Antibody design against the CRISPR-associated endoribonuclease Cas2

An arginine on a strand of bacterial Cas2 is the most distinctive residue of this site, with both chains of the starting antibody Fv gathered around it. Structures and outcomes here are all computed rather than measured, with each effect resting on how well a model rates the interface it predicts.

Target sequence: MMVLVSYDVSTSSPGGDKRLRKVAKACRDLGQRVQFSVFEIEVDPAQWTALRQRLCDLIDPDIDSLRFYHLGAKWEARVEHVGAKPSLDLKGPLIF

Starting Fv: VH: EVQLQQSGAELVRPGSSVKISCKGSGYTFIRKFINWVKQRPGQGLEWIGQIFPLVGIINYNGKFKGKATLTADKSSSTAYMQLSSLTSEDSAVYFCASISKKTGTALAFWGQGTSVTVSS VL: DIVLTQSPASLTVSLGQRATISCRASESVLFLDDNYLHWYQQKPGQPPKLLIYRASNLASGIPARFSGSGSRTDFTLTINPVEADDVATYYCQQDKREPVTFGGGTKLEIK

Predicted complex (target, then binder):
């Protein structure tokens, strides 16, 4: 399965730099950076479940956020949002 | 194997707008970042921004916010860049380029370029 | 913005010699043990062509006489030996930090 992980970790808060590096490292262990704070992750469902939980545990949900773009077959995609919502700029196909 | 075909040269008037296209192949095109790069005659390269067509992630170079608008049509595997309020400073060759899985962020595949000439 | 300064602006070398092109970044482009600095070749009337990605990785179809080295802020593209087909302008580019920026270019000519 293919997932784009986009993260926004506040580095202006105490411990933010450490959280950023841990989030980025977790993504790098299983995927490849494809853009500023975006990783492309190709894993099986069990690996995804573990990574998702690890990322959710690493962020501060009050000031950090995660977006998971689940890339389905061909032109199918689903967006999942976790943590703070600094701005609602909803993109992507069809998913409410 | 990846072919990016850009629309043809444009001769346009100041104050008008132009829309440039970049057509790729199938769903593999819409599943990666497509970048736009400006090159004025005899000059270097300047990044405009990027779009991930499948999910609509867009990032702009702040210098081009308000000048460039990036869009895409998933069904036709085509990315677009619209340039507004054209001036002579916008006369350039504009490239689209895509990343690859192997290279990650590096611009592995390039369109042939679209020349835009703004004449008064 | 990360400013990339290339030197020299132009150079002329003899066939079979070594060409060395420098790129200096205004801040480190290192992120999680990868240097996000890339090298491109551009011939007149053509789009840029990727040569080296992440400082030292040779892109597909690029001859082994091209190599990249360096880390953090100081990077080098080496062409050895230089061949006639290498007449072009060479650009470095970083994408560690927004916005993506390019170096000013280095024009290579054959004597």
């Amino acid at each position: 399965m293919m997932v784009l992980v986009s993260y926004d970790v506040s580095t202006s808060s105490p411990g933010g730099d450490k959280r950023l590096r841990k989030v980025a490292k977790a993504c790098r262990d299983l995927g490849q950076r494809v853009q500023f704070s975006v990783f492309e992750i190709e894993v099986d469902p069990a690996q995804w479940t573990a990574l998702r939980q690890r990322l959710c545990d690493l962020i501060d949900p009050d000031i950090d956020s995660l977006r998971f773009y689940h890339l389905g077959a061909k032109w199918e995609a689903r967006v999942e949002h976790v943590g703070a919502k600094p701005s609602l700029d909803l993109k992507g196909p069809l998913i409410f | 194997e990846v072919q990016l075909q850009q629309s043809g040269a444009e001769l346009v008037r100041p104050g008008s707008s132009v829309k440039i296209s970049c057509k790729g192949s199938g769903y593999t095109f819409i599943r990666k970042f497509i970048n736009w790069v400006k090159q004025r005659p005899g000059q270097g390269l300047e990044w405009i921004g990027q779009i991930f067509p499948l999910v609509g992630i867009i990032n702009y170079n702040g210098k081009f916010k308000g000048k460039a608008t990036l869009t895409a049509d998933k069904s036709s595997s085509t990315a677009y860049m619209q340039l507004s309020s054209l001036t002579s400073e916008d006369s350039a060759v504009y490239f689209c380029a895509s990343i690859s899985k192997k290279t990650g962020t590096a611009l592995a595949f390039w369109g042939q370029g679209t020349s835009v000439t703004v004449s008064s | 913005d990360i400013v990339l300064t290339q030197s020299p602006a132009s150079l002329t070398v003899s066939l079979g010699q070594r060409a060395t092109i420098s790129c200096r970044a205004s801040e480190s482009v290192l992120f999680l043990d990868d240097n996000y600095l890339h090298w491109y070749q551009q011939k007149p009337g053509q789009p840029p062509k990727l040569l080296i990605y992440r400082a030292s990785n040779l892109a597909s179809g690029i001859p082994a006489r091209f190599s990249g080295s360096g880390s953090r802020t100081d990077f080098t593209l080496t062409i050895n030996p230089v061949e006639a087909d290498d007449v072009a302008t060479y650009y470095c580019q970083q994408d560690k930090r927004e916005p993506v920026t390019f170096g000013g270019g280095t024009k290579l000519e054959i004597k």

Heavy and light chain residues carry H: and L:, target residues have no prefix, and numbering runs sequentially along each chain. The arginine is R33. It forms a salt bridge with L:D95 and lies against L:F31, L:Y36 and H:T105. Next along the strand, V34 and Q35 meet H:F33. CDR-H2 covers a largely hydrophobic patch of L4, Y69, L71, W75 and A77, while H:K101 pairs with E42 and L:D34 with R28. Each candidate is compared with the parent, the best design up to that point.

The first candidate combines H:V55->T with L:R54->N and is strongly disfavored by the calculation. In CDR-H2, threonine still rests against Y69 but brings a hydroxyl to a greasy surface. In CDR-L2, asparagine gives up the arginine's faint contact with Q32. The pose shifts, breaking the salt bridges to E42 and R28 and the hydrogen bond from H:R31 to the K74 backbone. Either substitution could be responsible, and the parent stays.

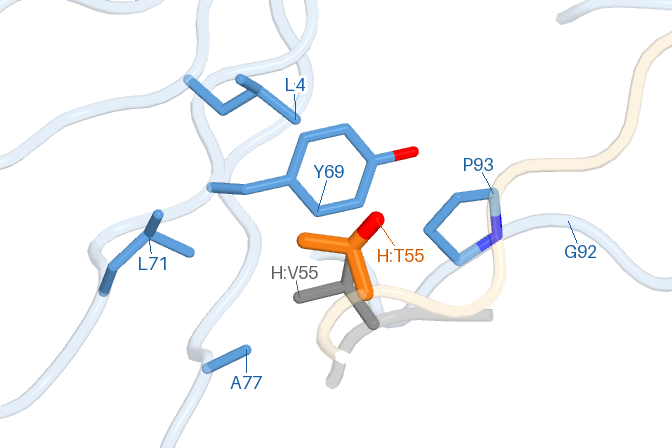
H:V55->T near L4, Y69 and L71, with the old side chain gray, the new one orange and target residues blue. The close-ups each come from a single predicted structure, whose polar contacts are dashed; only those that persist from model to model count as bonds in the text.

With H:V55->H and H:I57->F, predicted binding is greatly reduced. Both aliphatic residues lie against Y69 in the parent. Two rings may be too bulky there, but the model cannot place this candidate reliably, so its contacts are unknown. Neither substitution is kept.

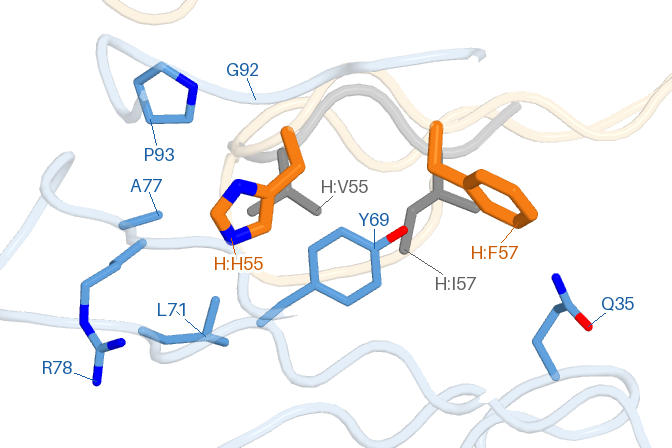
H:V55->H and H:I57->F, laid onto the parent's pose, near Q35, Y69 and L71.

H:Q50->S together with L:K96->T is predicted to stabilize the complex. The CDR-H2 glutamine only leans on Q35, whereas serine hydrogen-bonds to it, and H:F33 now reaches V38 too. In CDR-L3, threonine loses the backbone hydrogen bond to R33 and merely grazes R33 and F36, though removing a positive charge near an arginine may help. The gain belongs to the pair, which becomes the parent.

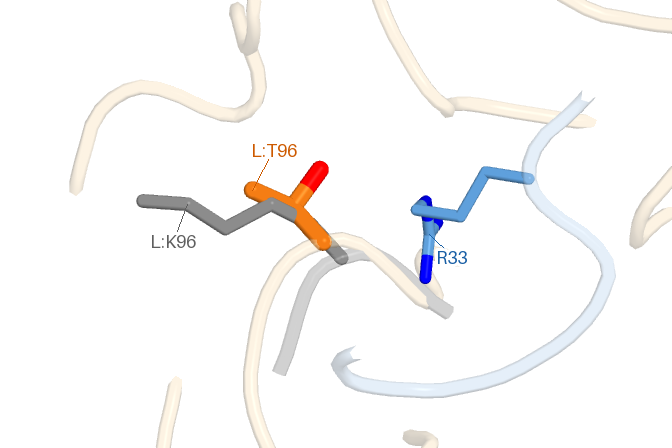
L:K96->T beside R33.

For H:T103->V with L:T96->Y, the predicted effect is negative. Threonine and valine both just brush Q32 from CDR-H3. The tyrosine restores the backbone hydrogen bond to R33, while H:F52 loses contact with L71. Regaining that bond is evidently not enough, and both substitutions are dropped.

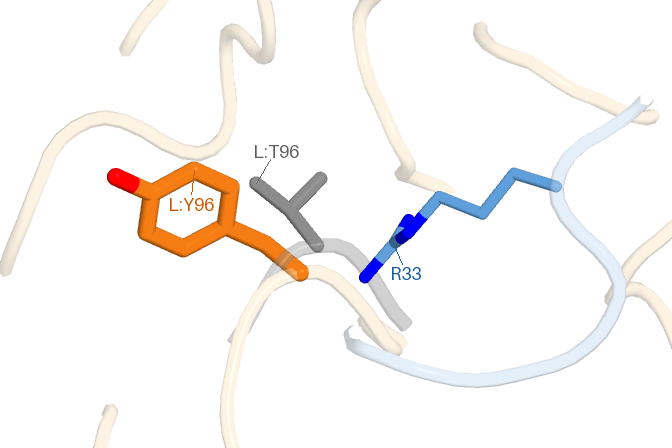
L:T96->Y beside R33.

H:F52->H, on its own, is favored by the calculation. Phenylalanine in this CDR-H2 position touches L4 and L71, and histidine keeps only L4. However, H:V55 now reaches L4 as well, and H:K32 forms a salt bridge with E40. The smaller, more polar ring may let neighboring residues settle more closely against the target. This candidate becomes the parent.

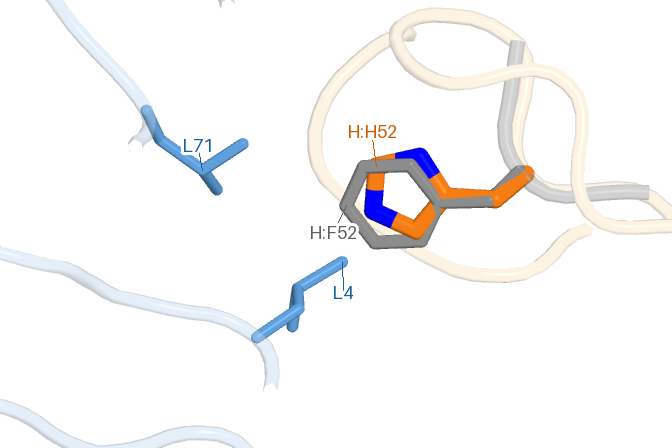
H:F52->H with L4 and L71.

Predicted binding is essentially unchanged by H:I34->V with L:V100->I. The CDR-H1 position has no lasting target contact with either side chain, and isoleucine in CDR-L3 meets F36 just as valine does. H:N59 gains a hydrogen bond to Q35 and contact with F36 without apparent benefit, so the parent stays.

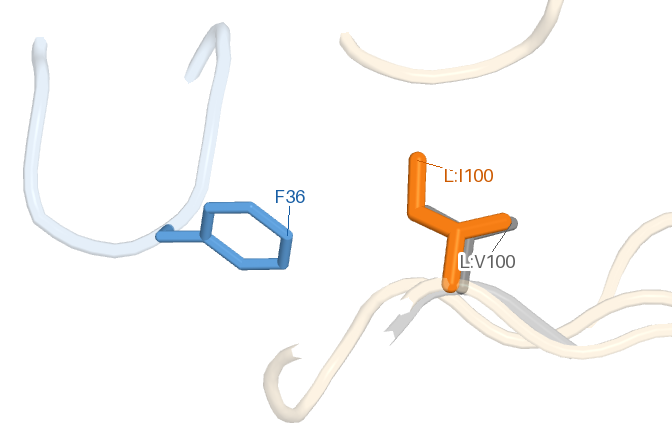
L:V100->I against F36.

H:I57->L has a neutral predicted effect. Leucine preserves the contact with Y69 and extends to V38. Either branched hydrophobic side chain seems to suit this surface, and isoleucine is retained.

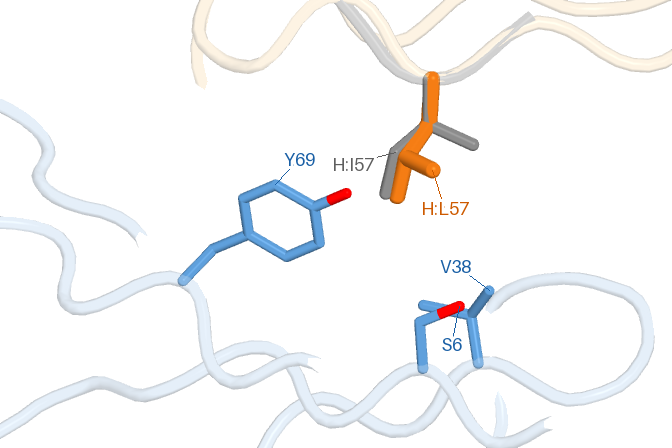
H:I57->L among S6, V38 and Y69.

Reverting H:S50->Q while adding H:G56->D is predicted to destabilize the complex. Glutamine now hydrogen-bonds to Q35 as serine does, and H:N59 bonds to it too, but H:V55 leaves L4. Neither glycine nor aspartate engages the target. Losing glycine's flexibility could strain CDR-H2, or the longer glutamine could fit less well. The pair is discarded.

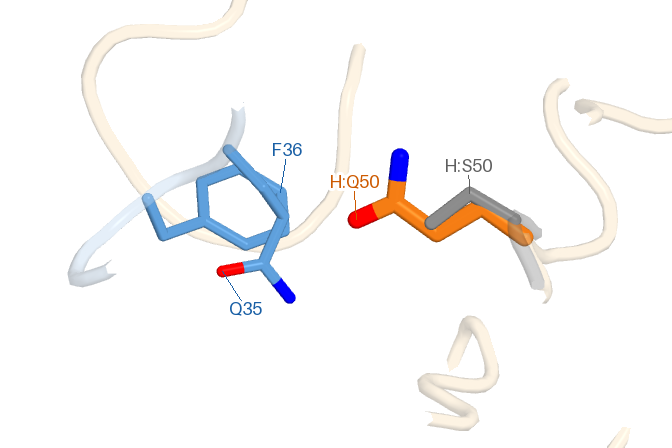
H:S50->Q near Q35 and F36.

The calculation strongly disfavors H:N59->Q with H:T105->W. In CDR-H2, glutamine turns a marginal contact into hydrogen bonds with Q35 and the F36 backbone. In CDR-H3, tryptophan keeps threonine's contacts with R33 and V34 and bonds to Q32. H:N35 and L:T96 also gain hydrogen bonds, but the salt bridges to E40 and E42 disappear, along with the backbone bond from H:K101 to Q32. The large indole may be displacing its loop, although it is not tested alone. The parent stays.

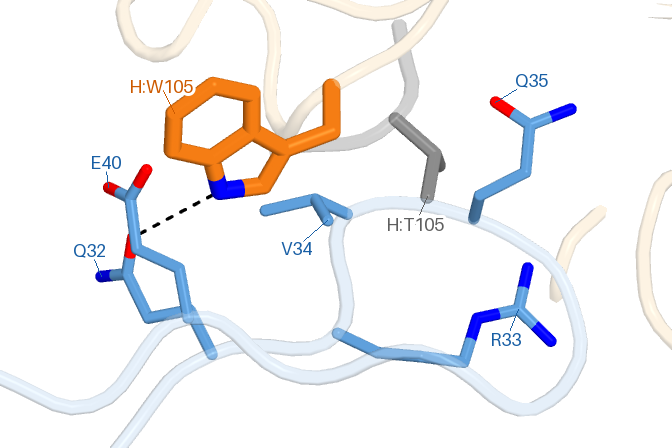
H:T105->W among Q32, R33, V34, Q35 and E40.

H:K32->H with L:T96->V leaves predicted binding about where it is. Histidine in CDR-H1 gives up the salt bridge with E40, and valine sits as loosely by R33 and F36 as threonine does. This suggests that the E40 bridge is dispensable, so it may not explain the earlier gain from H:F52->H. Neither substitution is adopted.

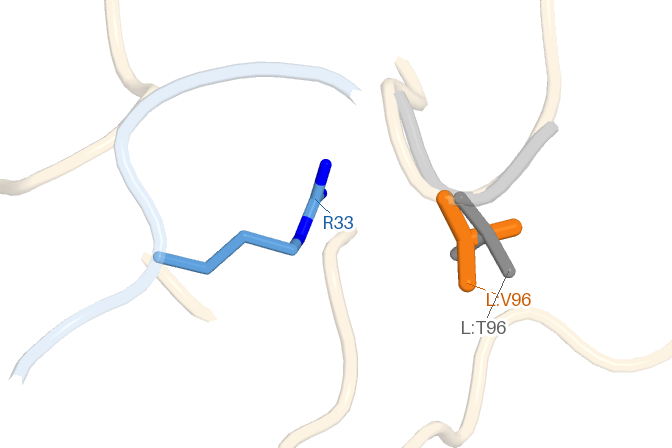
L:T96->V beside R33.

The predicted effect of H:N59->Q with H:L107->M is positive. Asparagine skims Q35, and the longer glutamine skims both Q35 and F36. In CDR-H3, neither leucine nor methionine holds a target contact. These contacts do not explain the gain, and both substitutions pass into the new parent. Since glutamine is acceptable here, tryptophan becomes the likelier cause of the earlier loss with H:T105->W.

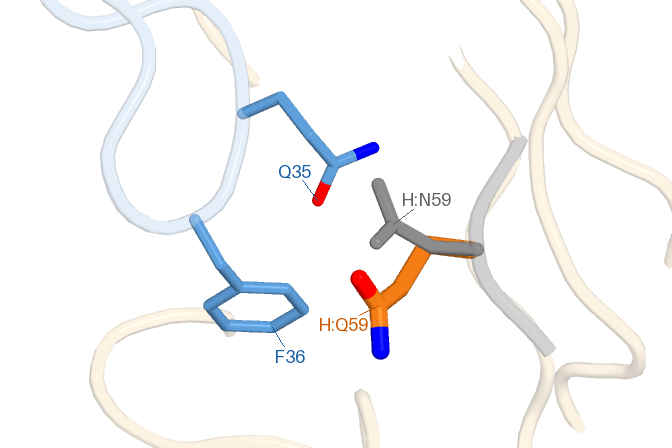
H:N59->Q near Q35 and F36.

L:L32->I is neither favored nor disfavored by the calculation. Leucine in CDR-L1 lies along the target helix at A24, K25 and R28. Isoleucine trades K25 for R21, while L:D33 forms a salt bridge with K25. The helix appears to accept either shape, and leucine stays.

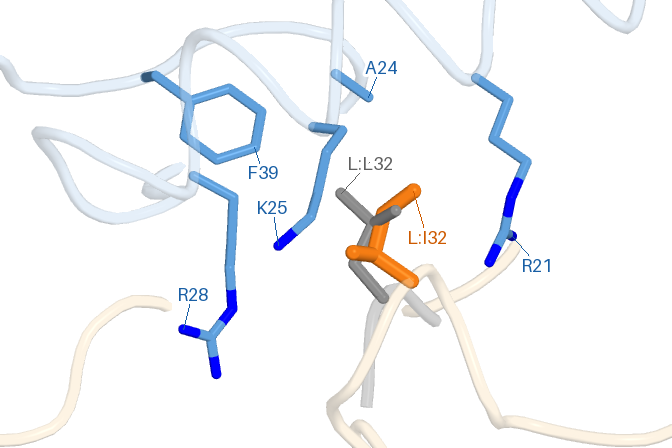
L:L32->I near R21, A24, K25, R28 and F39.

Predicted binding holds steady with H:T105->V. Valine, close to threonine in size, keeps the contacts with R33 and V34 and adds a hydrogen bond between its backbone and that of R33, while L:F31 slips off R33. Compact shape seems to matter more here than the hydroxyl. The parent is unchanged.

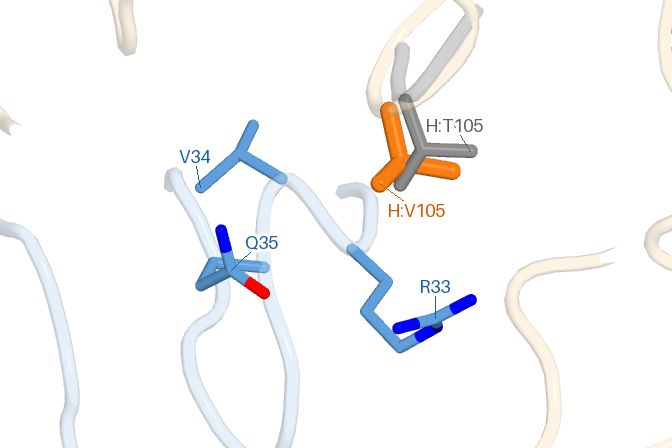
H:T105->V against R33, V34 and Q35.

H:Q59->R with L:T96->A has no appreciable predicted effect. Arginine lies more fully against Q35 and F36 than glutamine does and hydrogen-bonds to the F36 backbone. Alanine, like threonine, stays at the fringe of R33 and F36. The closer contact brings no net gain, and neither substitution is kept.

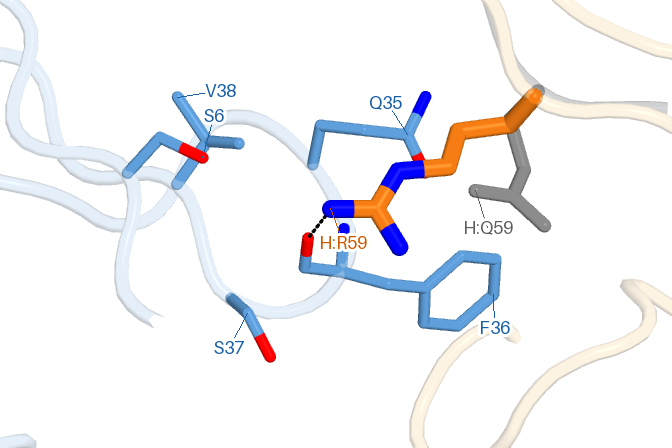
H:Q59->R near Q35, F36, S37 and V38.

The single substitution H:F33->K is predicted to destabilize the complex severely. The CDR-H1 phenylalanine covers V34, Q35 and V38. Lysine keeps Q35 and hydrogen-bonds to the V34 backbone but no longer packs against either valine. H:Y27 also loses W75, and L:V100 loses F36. A flexible, charged chain is probably a poor replacement for a ring over this nonpolar surface, and phenylalanine stays.

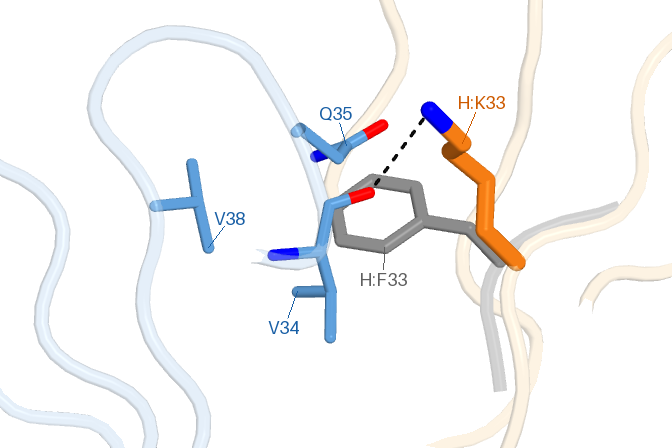
H:F33->K with V34, Q35 and V38.

With H:I34->V and H:I99->T, predicted binding is about the same. The first position again makes no steady contact, while threonine in CDR-H3 loses isoleucine's contact with V34. That contact seems expendable, perhaps because H:F33 and H:T105 also cover V34. The parent is retained.

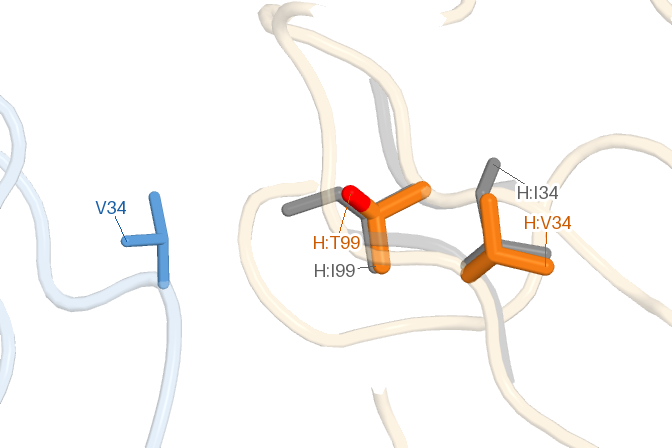
H:I99->T and H:I34->V, shown with the target's V34.

The calculation is indifferent to H:Y27->I. Tyrosine in CDR-H1 touches K74 and W75, and isoleucine only K74. An aromatic ring appears unnecessary at this edge of the site, but with no gain the tyrosine remains.

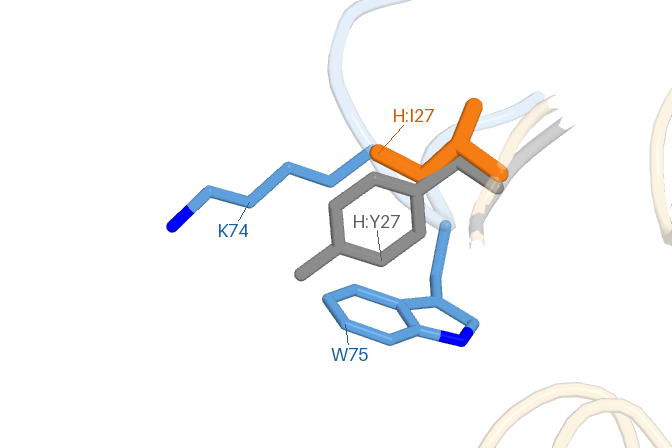
H:Y27->I near K74 and W75.

H:Y27->R with H:F33->W reduces predicted binding. Arginine loses tyrosine's contacts with K74 and W75, possibly through repulsion by the lysine. Tryptophan covers V34, Q35 and V38 as phenylalanine does, though its extra bulk could carry a cost. The two effects cannot be separated, and both substitutions are dropped.

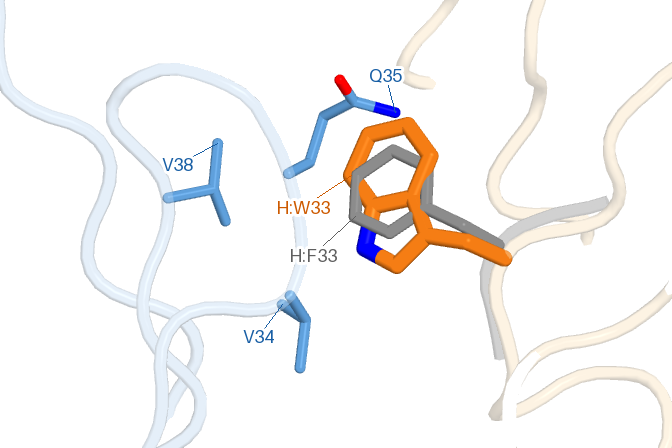
H:F33->W over V34, Q35 and V38.

The best design overall carries H:Q50->S, H:F52->H, H:N59->Q, H:L107->M and L:K96->T. Its predicted binding is greatly improved over the start, and the model is confident in its interface.

Final Fv: VH: EVQLQQSGAELVRPGSSVKISCKGSGYTFIRKFINWVKQRPGQGLEWIGSIHPLVGIIQYNGKFKGKATLTADKSSSTAYMQLSSLTSEDSAVYFCASISKKTGTAMAFWGQGTSVTVSS VL: DIVLTQSPASLTVSLGQRATISCRASESVLFLDDNYLHWYQQKPGQPPKLLIYRASNLASGIPARFSGSGSRTDFTLTINPVEADDVATYYCQQDTREPVTFGGGTKLEIK

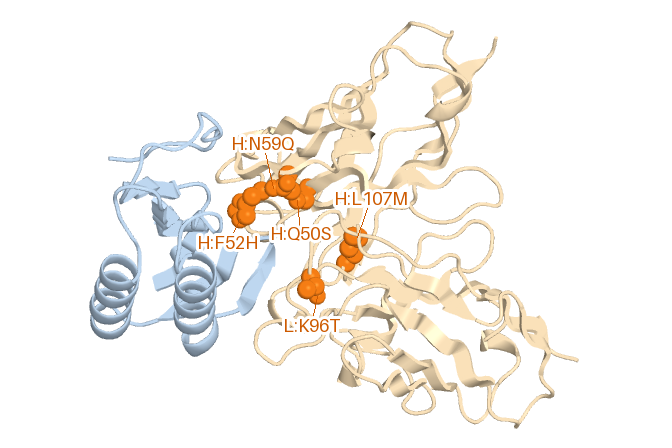
The final complex, with the target pale blue, the binder pale orange and side chains that differ from the start as orange spheres.

The predictions favor a binder built around the stretch from Q32 to V38. The clearest requirement is at H:F33, where an aromatic ring covers V34, Q35 and V38 and lysine is costly. Against R33 and V34, H:T105 can be threonine or valine, and large rings are best treated with caution. Over the hydrophobic patch, the calculation prefers histidine to phenylalanine at H:52, accepts isoleucine or leucine at H:57, and finds no improvement on H:V55. Small, polar H:S50 beside Q35 is favored in company with L:T96, as is H:Q59 with H:M107.

The charge pairs of L:D95 with R33, L:D34 with R28 and H:K101 with E42 persist in the best design and look worth preserving, although none is tested directly. H:I99, H:K32 and L:L32 appear more forgiving, and H:Y27 tolerates isoleucine. The predictions argue for caution with polar or bulky residues against Y69, and against counting on added hydrogen bonds, which repeatedly bring no net gain and can accompany the loss of existing packing or salt bridges.